Engineer: The target is a transcriptional regulator, or possibly one domain of it, and the binder is a nanobody.

Target sequence: MSVRQGSNIAPTARARSLVHRHPREVSLQTALDAVADPVRRAIIRELAGQPDWTRACGTFDLPVSKATRSHHFAVLREAGLIEQRDEGARRFNRLRRPEFDAEFPGMLDLILDERRPAE

Starting nanobody: EVQLLESGGGEVQPGGSLRLSCAASGFTSRIYANSWYRQAPGKQREWVSVILSGGDTFYAESVKGRFTISRDNAKNTLYLQMSSLRAEDTAVYYCAKKAVSGGGSETYWGQGTLVTVKP

Predicted complex (target, then binder):
């Protein structure tokens, strides 16, 4: 029964379901936009040091609201940088390094090598 | 041949400290992530900490503020300084290094060093 609060039903877990794009479907502009944000680069770096599917979205220490966190993960997912899977109430992550490197060689390397400015 | 050798494990009382080392040799590929993992008896291996090639560090929530990852690039050695140890830190600790190779990335594992925190 679809019902109604500006639409016929309130959004469900399905309405928040995962949209993934393969890196071959991603323009360079989209990839660059996705990695330009320092919060998103921090997410990428944190995932790079861990096995696939071991970090849930809620475990990242990010200085942003829950809604902003969800937006960042969606941008990464739709740019082909991460793959997500739901397991119960938790959403786990994989950095799509093999796929992304094939389409955008060297881009992830720059992000993972990023150093703090010298003091 | 690539080799990773952990050392520094042992028995310690609660509240004590240990420093783990991981000596590396034989790498011809660029290492972008240097990590510690641990596996308690009967449990799955879990990520503990990482230091990326650019110097950024990340920690599992369970060890934040108690463990410090560091490296000495001249000695090709990775460290984990563990402080305020607790019984739940008892595990075999593994170093792991992620390298860029051929068509993607590859993770190399040490053989582990046992840390026992006794009551």
């Amino acid at each position: 029964m679809s019902v109604r609060q500006g639409s016929n039903i309130a959004p469900t877990a399905r309405a928040r379901s995962l949209v993934h794009r393969h890196p071959r479907e991603v323009s360079l502009q989209t990839a660059l936009d996705a990695v330009a944000d320092p919060v998103r680069r921090a997410i990428i770096r944190e995932l790079a040091g861990q096995p696939d599917w071991t970090r849930a979205c809620g475990t990242f220490d990010l200085p942003v609201s829950k809604a902003t966190r969800s937006h960042h993960f969606a941008v990464l997912r739709e740019a082909g940088l991460i793959e997500q899977r739901d397991e119960g109430a938790r959403r786990f992550n994989r950095l799509r390094r093999p796929e992304f490197d094939a389409e955008f060689p060297g881009m992830l390397d720059l992000i993972l090598d990023e150093r703090r400015p010298a003091e | 041949e690539v080799q990773l050798l952990e050392s520094g494990g042992g028995e310690v009382q609660p509240g004590g400290s240990l420093r783990l080392s991981c000596a590396a040799s034989g790498f011809t590929s660029r290492i972008y992530a240097n990590s510690w993992y641990r596996q308690a008896p009967g449990k799955q291996r879990e990520w503990v900490s990482v230091i990326l090639s650019g110097g950024d560090t990340f920690y599992a929530e369970s060890v934040k503020g108690r463990f410090t990852i560091s490296r000495d690039n001249a000695k090709n050695t990775l460290y984990l300084q563990m402080s305020s140890l607790r019984a739940e830190d008892t595990a075999v600790y593994y170093c792991a290094k992620k390298a860029v190779s051929g068509g993607g990335s590859e993770t190399y594992w040490g053989q582990g060093t046992l840390v026992t925190v006794k009551p």

What does the site look like?

Analyst: It combines two helical stretches of the target, around Arg45 to Gly49 and Asp109 to Asp113, with the loops that follow them and the nearby Arg97. Numbering runs sequentially along each chain, without an antibody scheme. All the structures and binding effects here are computed, and only experiments could confirm them.

In the starting nanobody, Arg30 forms salt bridges with the target's Asp109 and Asp113, while CDR2 spans target residues Arg45 and Leu112. The framework's Tyr37 and Trp47 rest against the target's Pro51 and Gln50, respectively.

Engineer: We compare each mutant with the template, meaning the best design so far. What does the replacement Phe58Ala in CDR2 do?

Analyst: The predicted effect is negative. Phe58 lies against the target's Arg45 and Glu46, and a methyl group probably cannot cover the same surface. The mutant has no reliable modelled position on the target, so its contacts are unknown.

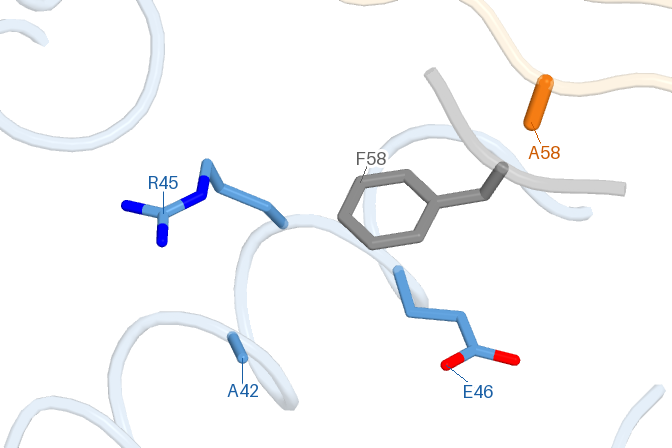
Phe58Ala beside target Arg45 and Glu46, with the old side chain gray, the new one orange and target residues blue. Dashes in these pictures mark polar contacts in a single prediction; the description keeps to bonds found in a majority of the models.

Engineer: What about Val50Leu, also in CDR2?

Analyst: This mutant is less likely to bind, by the model. Val50 sits against the target's Gly49, where the absence of a side chain allows a close approach. Leucine may be too long for that space, though the complex is too uncertain to show it.

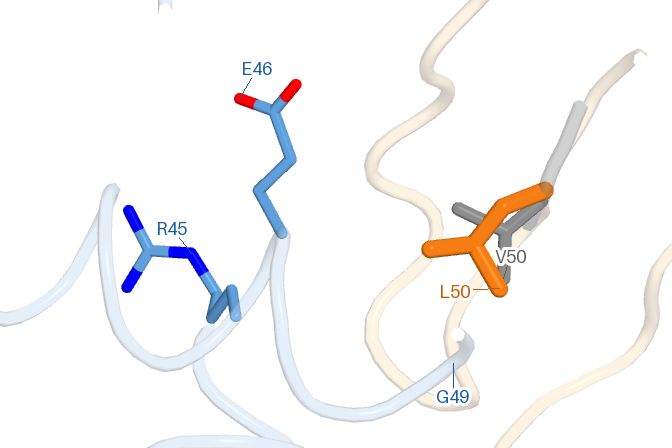
Val50Leu near target Arg45, Glu46 and Gly49.

Engineer: Suppose Tyr32Leu in CDR1 comes with Gly54Thr and Asp56Thr in CDR2.

Analyst: Together they have a negative predicted effect. In the template, Tyr32 touches target Ala48, Arg97 and Leu112, Gly54 shares a backbone hydrogen bond with target Leu112, and Asp56 pairs with target Arg45. All of these are put at risk, but with no dependable structure and three simultaneous replacements, none can be singled out.

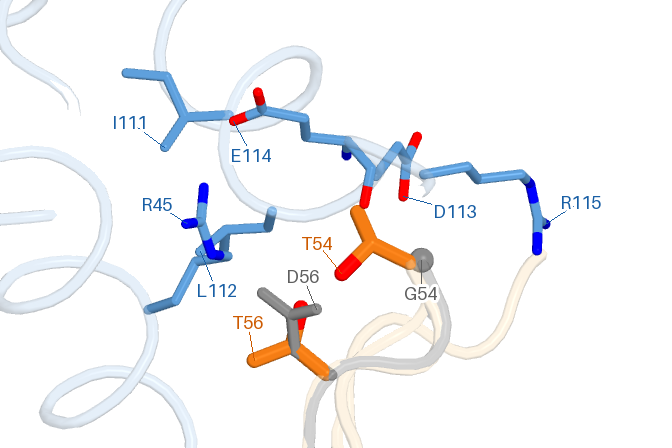
Gly54Thr and Asp56Thr laid onto the template's pose, near target Arg45 and Ile111 through Arg115.

Engineer: How does Ser35Asn in CDR1 fare?

Analyst: The predicted effect is neutral, and the template keeps serine. Ser35 hydrogen bonds to the backbone of target Gly49, whereas asparagine only grazes that residue. The bond seems to contribute little.

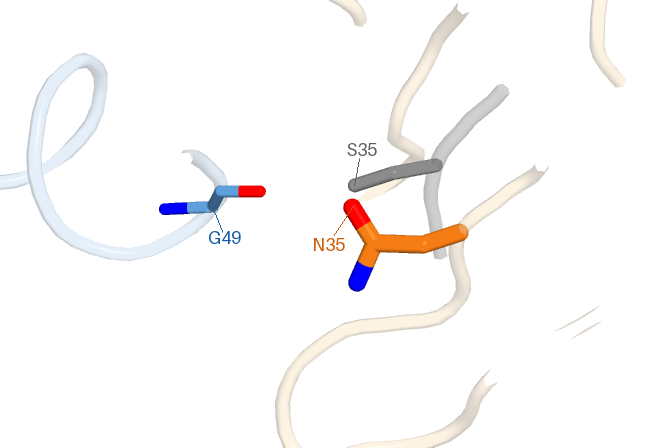
Ser35Asn beside target Gly49.

Engineer: And Val50Ile?

Analyst: By the model, binding becomes less likely. Isoleucine keeps valine's branching and adds one carbon, yet the mutant cannot be placed with confidence. Taken with leucine, this suggests little spare room opposite the target's Gly49.

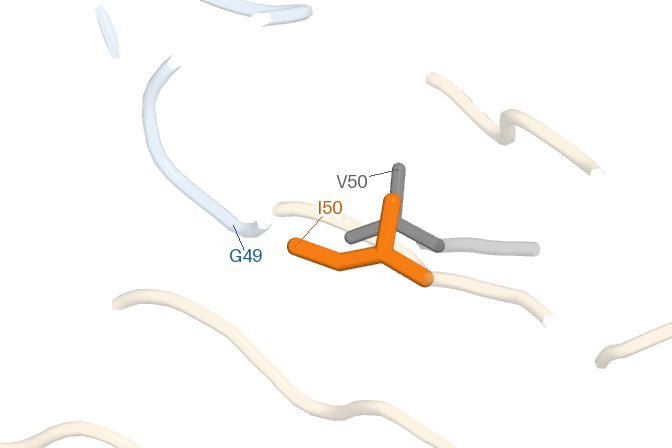
Val50Ile beside target Gly49.

Engineer: What happens with Ser53Phe in CDR2?

Analyst: The mutant is about as likely to bind, by the model, so it is not carried forward. Serine hydrogen bonds to target Asp113 and the backbone of target Leu112, while the ring instead lies against target Asp113 and Arg115. The binder also loses Gly54's backbone bond and Arg30's packing on target Asp109, and its Lys64 nears the like-charged target Arg55. The new packing may roughly offset these costs.

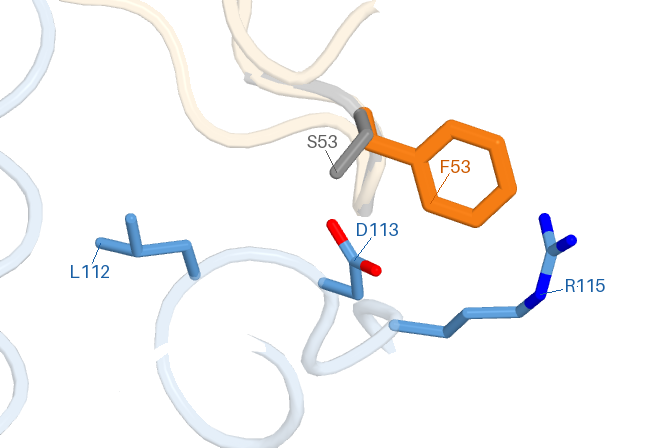
Ser53Phe with target Leu112, Asp113 and Arg115.

Engineer: How about Phe58His?

Analyst: Its predicted effect is negative, and no trustworthy arrangement of the complex emerges. Histidine is smaller and more polar than phenylalanine, so in this template it may be a poorer cover for the target's Arg45 and Glu46.

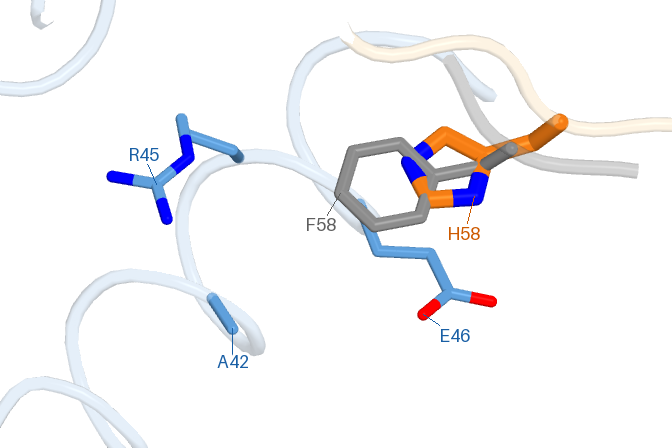
Phe58His near target Ala42, Arg45 and Glu46.

Engineer: In CDR3, what does Lys98Tyr do?

Analyst: It makes the nanobody less likely to bind, by the model. Lys98 hydrogen bonds to the target backbone at Ala48 and Gln50. A flexible amine suits the exposed carbonyls at a helix end, and a stiff ring probably cannot reach them in the same way. Where the tyrosine would sit is unresolved.

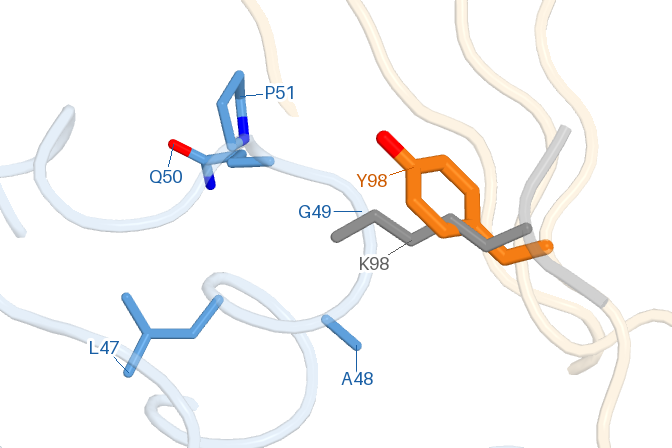
Lys98Tyr beside target Leu47 through Pro51.

Engineer: And Ala33Ser in CDR1?

Analyst: The predicted effect is negative. Ala33 only brushes the target's Ala48 and Gly49, and the mutant's placement is uncertain, so the contacts do not explain this result.

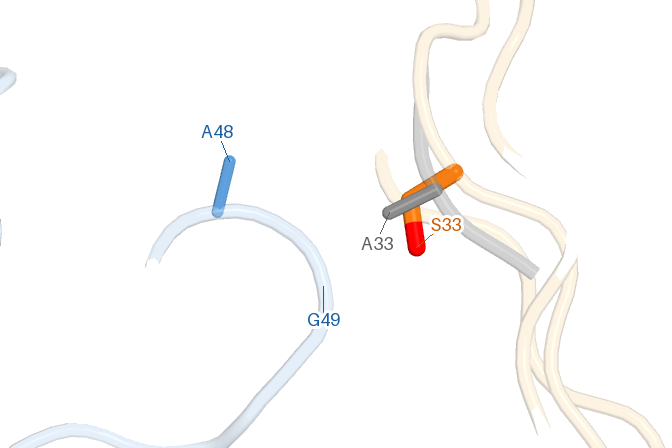
Ala33Ser near target Ala48 and Gly49.

Engineer: What comes of Ser53Arg?

Analyst: This mutant is more likely to bind, by the model, and becomes the template. Serine's hydrogen bonds give way to packing and a salt bridge with target Asp113. Pairing with that acid plausibly outweighs the losses, which include the backbone bond between binder Gly54 and target Leu112.

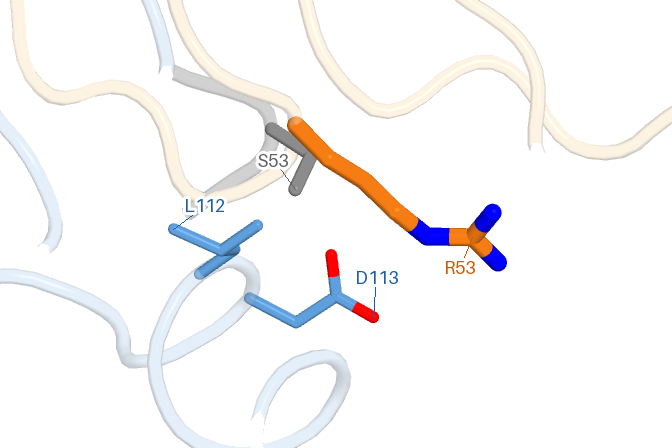
Ser53Arg with target Leu112 and Asp113.

Engineer: What about Gly104Pro in CDR3?

Analyst: The predicted effect is positive, and the template takes on the proline. Neither residue makes steady contact with the target, but the binder's Val100 now packs against target Asp113. Proline restricts a backbone that glycine leaves flexible, so it may act indirectly by shaping the loop.

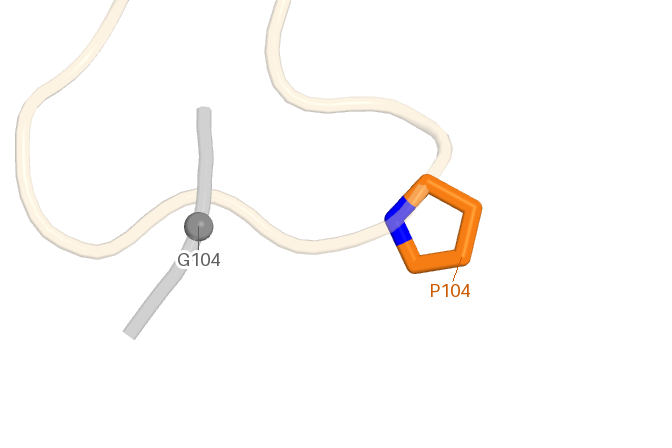
Gly104Pro with the old binder laid onto the new pose, and no target residue close enough to draw.

Engineer: Suppose Gly54Leu and Phe58Trp are combined with Ser101Leu in CDR3.

Analyst: That combination is less likely to bind, by the model. Where Gly54 skims target Arg116, leucine packs against target Arg45, and the binder's Leu52 loses its own contact there. Trp58 keeps phenylalanine's contact with target Glu46 and adds target Gln50 and Arg55. Position 101 stays marginal, near target Asp109. The added contacts do not explain the decline, and no single replacement can be blamed.

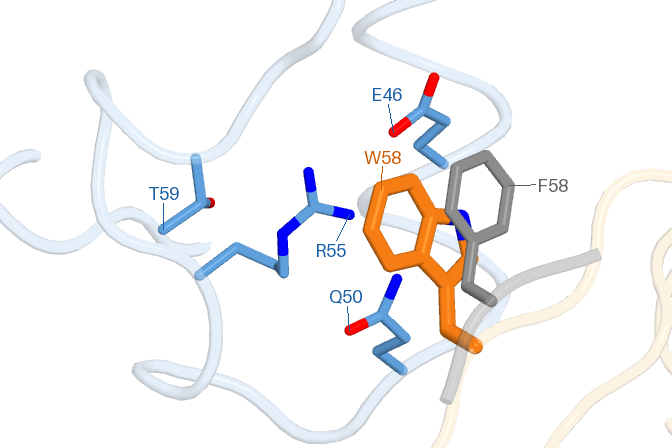
Phe58Trp among target Glu46, Gln50, Arg55 and Thr59.

Engineer: And Arg53Asn, Gly54Trp and Phe58His together?

Analyst: Their predicted effect is positive, and all three enter the template. Asn53 gives up the salt bridge to target Asp113 and hydrogen bonds to the backbone of target Leu112. Trp54 reaches far beyond glycine, lying against the target's Arg45 and its loop from Glu114 to Pro117, with hydrogen bonds to Glu114 and Arg116. His58 leaves target Glu46 to touch target Gln50 and hydrogen bond to target Arg55.

Nearby, the binder's Leu52 shifts from target Arg45 to Glu46, its Asp56 approaches that same acid, and its Val50 leaves target Gly49. This mutant cannot apportion the credit. Since Phe58His alone is unfavorable in the starting design, it may depend on its neighbors or simply be carried along.

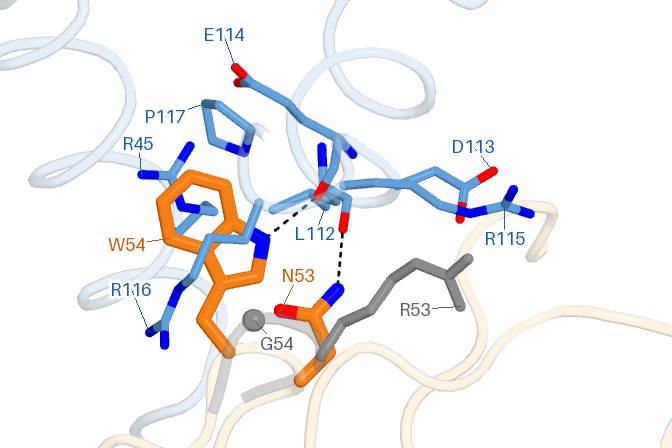
Gly54Trp and Arg53Asn with target Arg45 and Leu112 through Pro117.

Engineer: From there, what does Trp54Thr do?

Analyst: By the model, the mutant is far less likely to bind. Threonine still touches target Arg45, and its backbone still bonds to target Arg116, but the packing along the target loop and the bond to its Glu114 vanish. The binder's His58 also comes away from target Gln50, while its Leu52 returns to target Arg45. This single replacement suggests that the broad indole matters greatly, as a flat surface for arginine and proline and as a hydrogen bond donor.

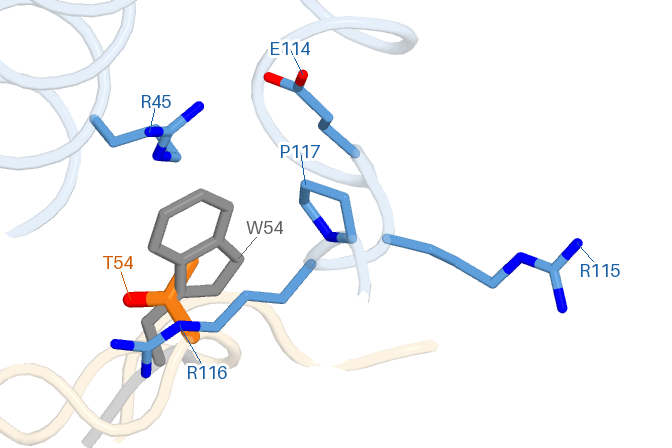
Trp54Thr with target Arg45 and Glu114 through Pro117.

Engineer: How does Arg30Trp in CDR1 fare?

Analyst: The predicted effect is strongly negative. Arg30 forms a salt bridge with target Asp113 and packs against both it and target Arg115, despite the latter's like charge. The mutant has no convincing docked arrangement. Losing the charge pair is a likely cause, although tryptophan's bulk could also contribute.

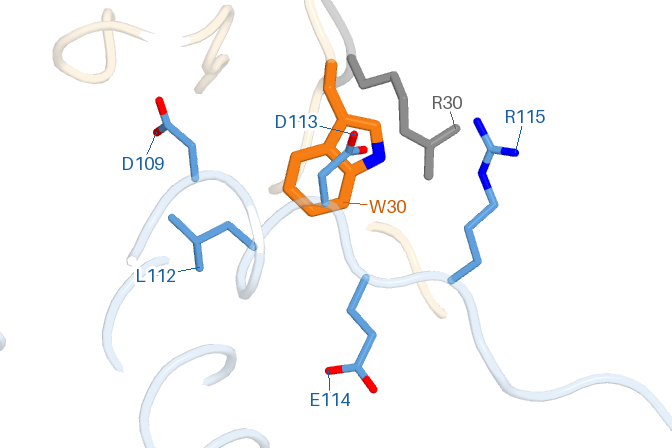
Arg30Trp laid onto the template's pose, near target Asp109, Asp113 and Arg115.

Engineer: What about Leu52Gly in CDR2?

Analyst: Binding is more likely, by the model, and this mutant becomes the template. Leucine rests on target Glu46 while glycine has no steady contact, so the contacts do not account for the gain. Glycine might give the loop room to settle around the binder's Trp54, but that is conjecture.

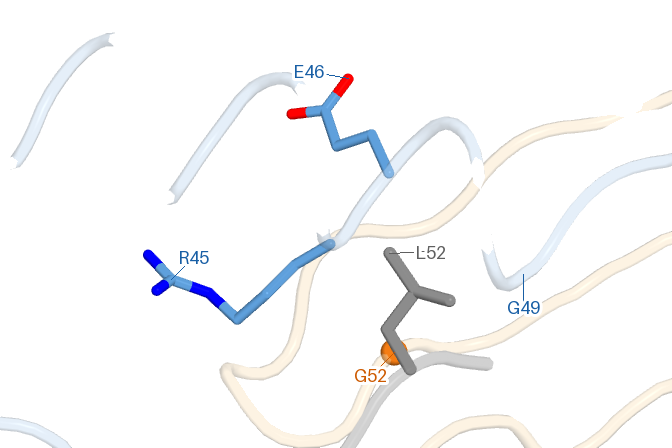
Leu52Gly near target Arg45, Glu46 and Gly49.

Engineer: And Ser35Ala?

Analyst: The predicted effect is neutral, so serine stays. In this template it hardly reaches target Gly49, and alanine makes no lasting contact. As with asparagine, the hydroxyl appears dispensable.

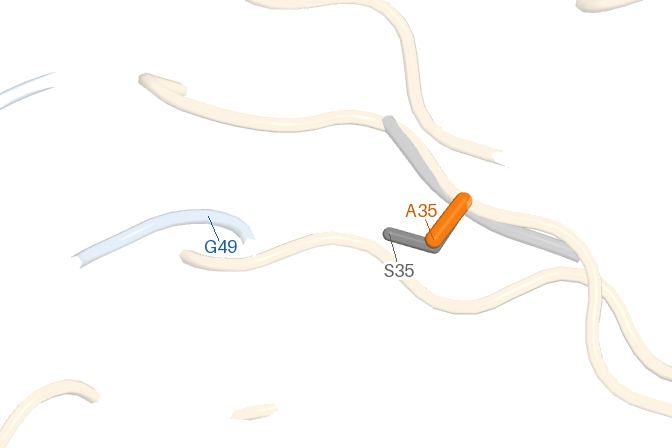
Ser35Ala beside target Gly49.

Engineer: What does Asn53Phe do?

Analyst: It leaves the nanobody far less likely to bind, by the model. Asparagine lightly touches target Leu112 and Glu114, and phenylalanine makes only glancing contacts from target Leu112 to Arg115. The binder's Arg30 also loses its hydrogen bond to the backbone of target Asp113. Phenylalanine is tolerated here in the starting design, so the altered CDR2, now carrying Trp54, may have no good place for another ring.

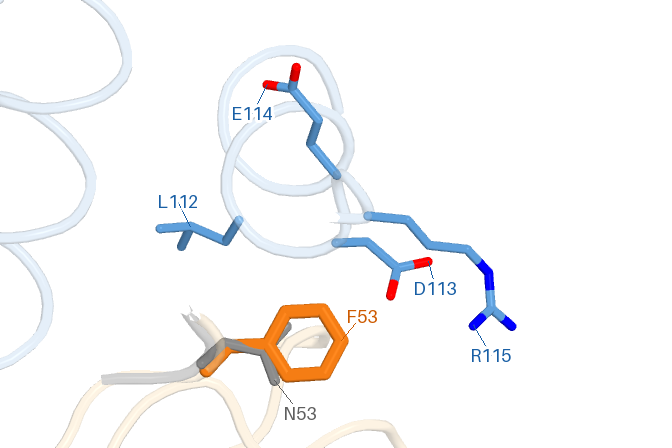
Asn53Phe beside target Leu112 through Arg115.

Engineer: Which design ranks highest overall?

Analyst: The one carrying Leu52Gly, Ser53Asn, Gly54Trp, Phe58His and Gly104Pro. By the model, it is far more likely to bind than the start, and its interface is predicted with confidence.

Its sequence is: EVQLLESGGGEVQPGGSLRLSCAASGFTSRIYANSWYRQAPGKQREWVSVIGNWGDTHYAESVKGRFTISRDNAKNTLYLQMSSLRAEDTAVYYCAKKAVSGGPSETYWGQGTLVTVKP

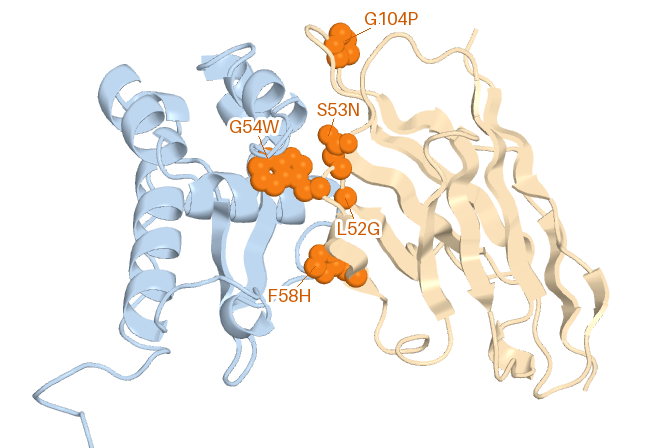
The whole final complex, with the target pale blue, the binder pale orange and side chains that differ from the start as orange spheres.

Engineer: So what does this target want from a binder?

Analyst: The predictions most clearly favor tryptophan at binder position 54, spread over the target's Arg45 and its Glu114 to Pro117 loop, and arginine at 30, paired with target Asp113. They also favor lysine at 98 for the backbone of target Ala48, and compact side chains at 33 and 50. In the modelled complex, the binder's Tyr32 meets target Ala48, Arg97 and Leu112, its Trp47 and His58 gather around target Gln50, and its Val100 covers target Asp109, Leu112 and Asp113, though their separate contributions are not isolated. Glycine at 52 and proline at 104 are preferred without steady contact, perhaps for loop shape, while 35 tolerates modest changes.

The predictions argue against enlarging 33 or 50, putting aromatic rings in place of the charges at 30 and 98, shrinking Trp54 to threonine, or placing phenylalanine beside it at 53.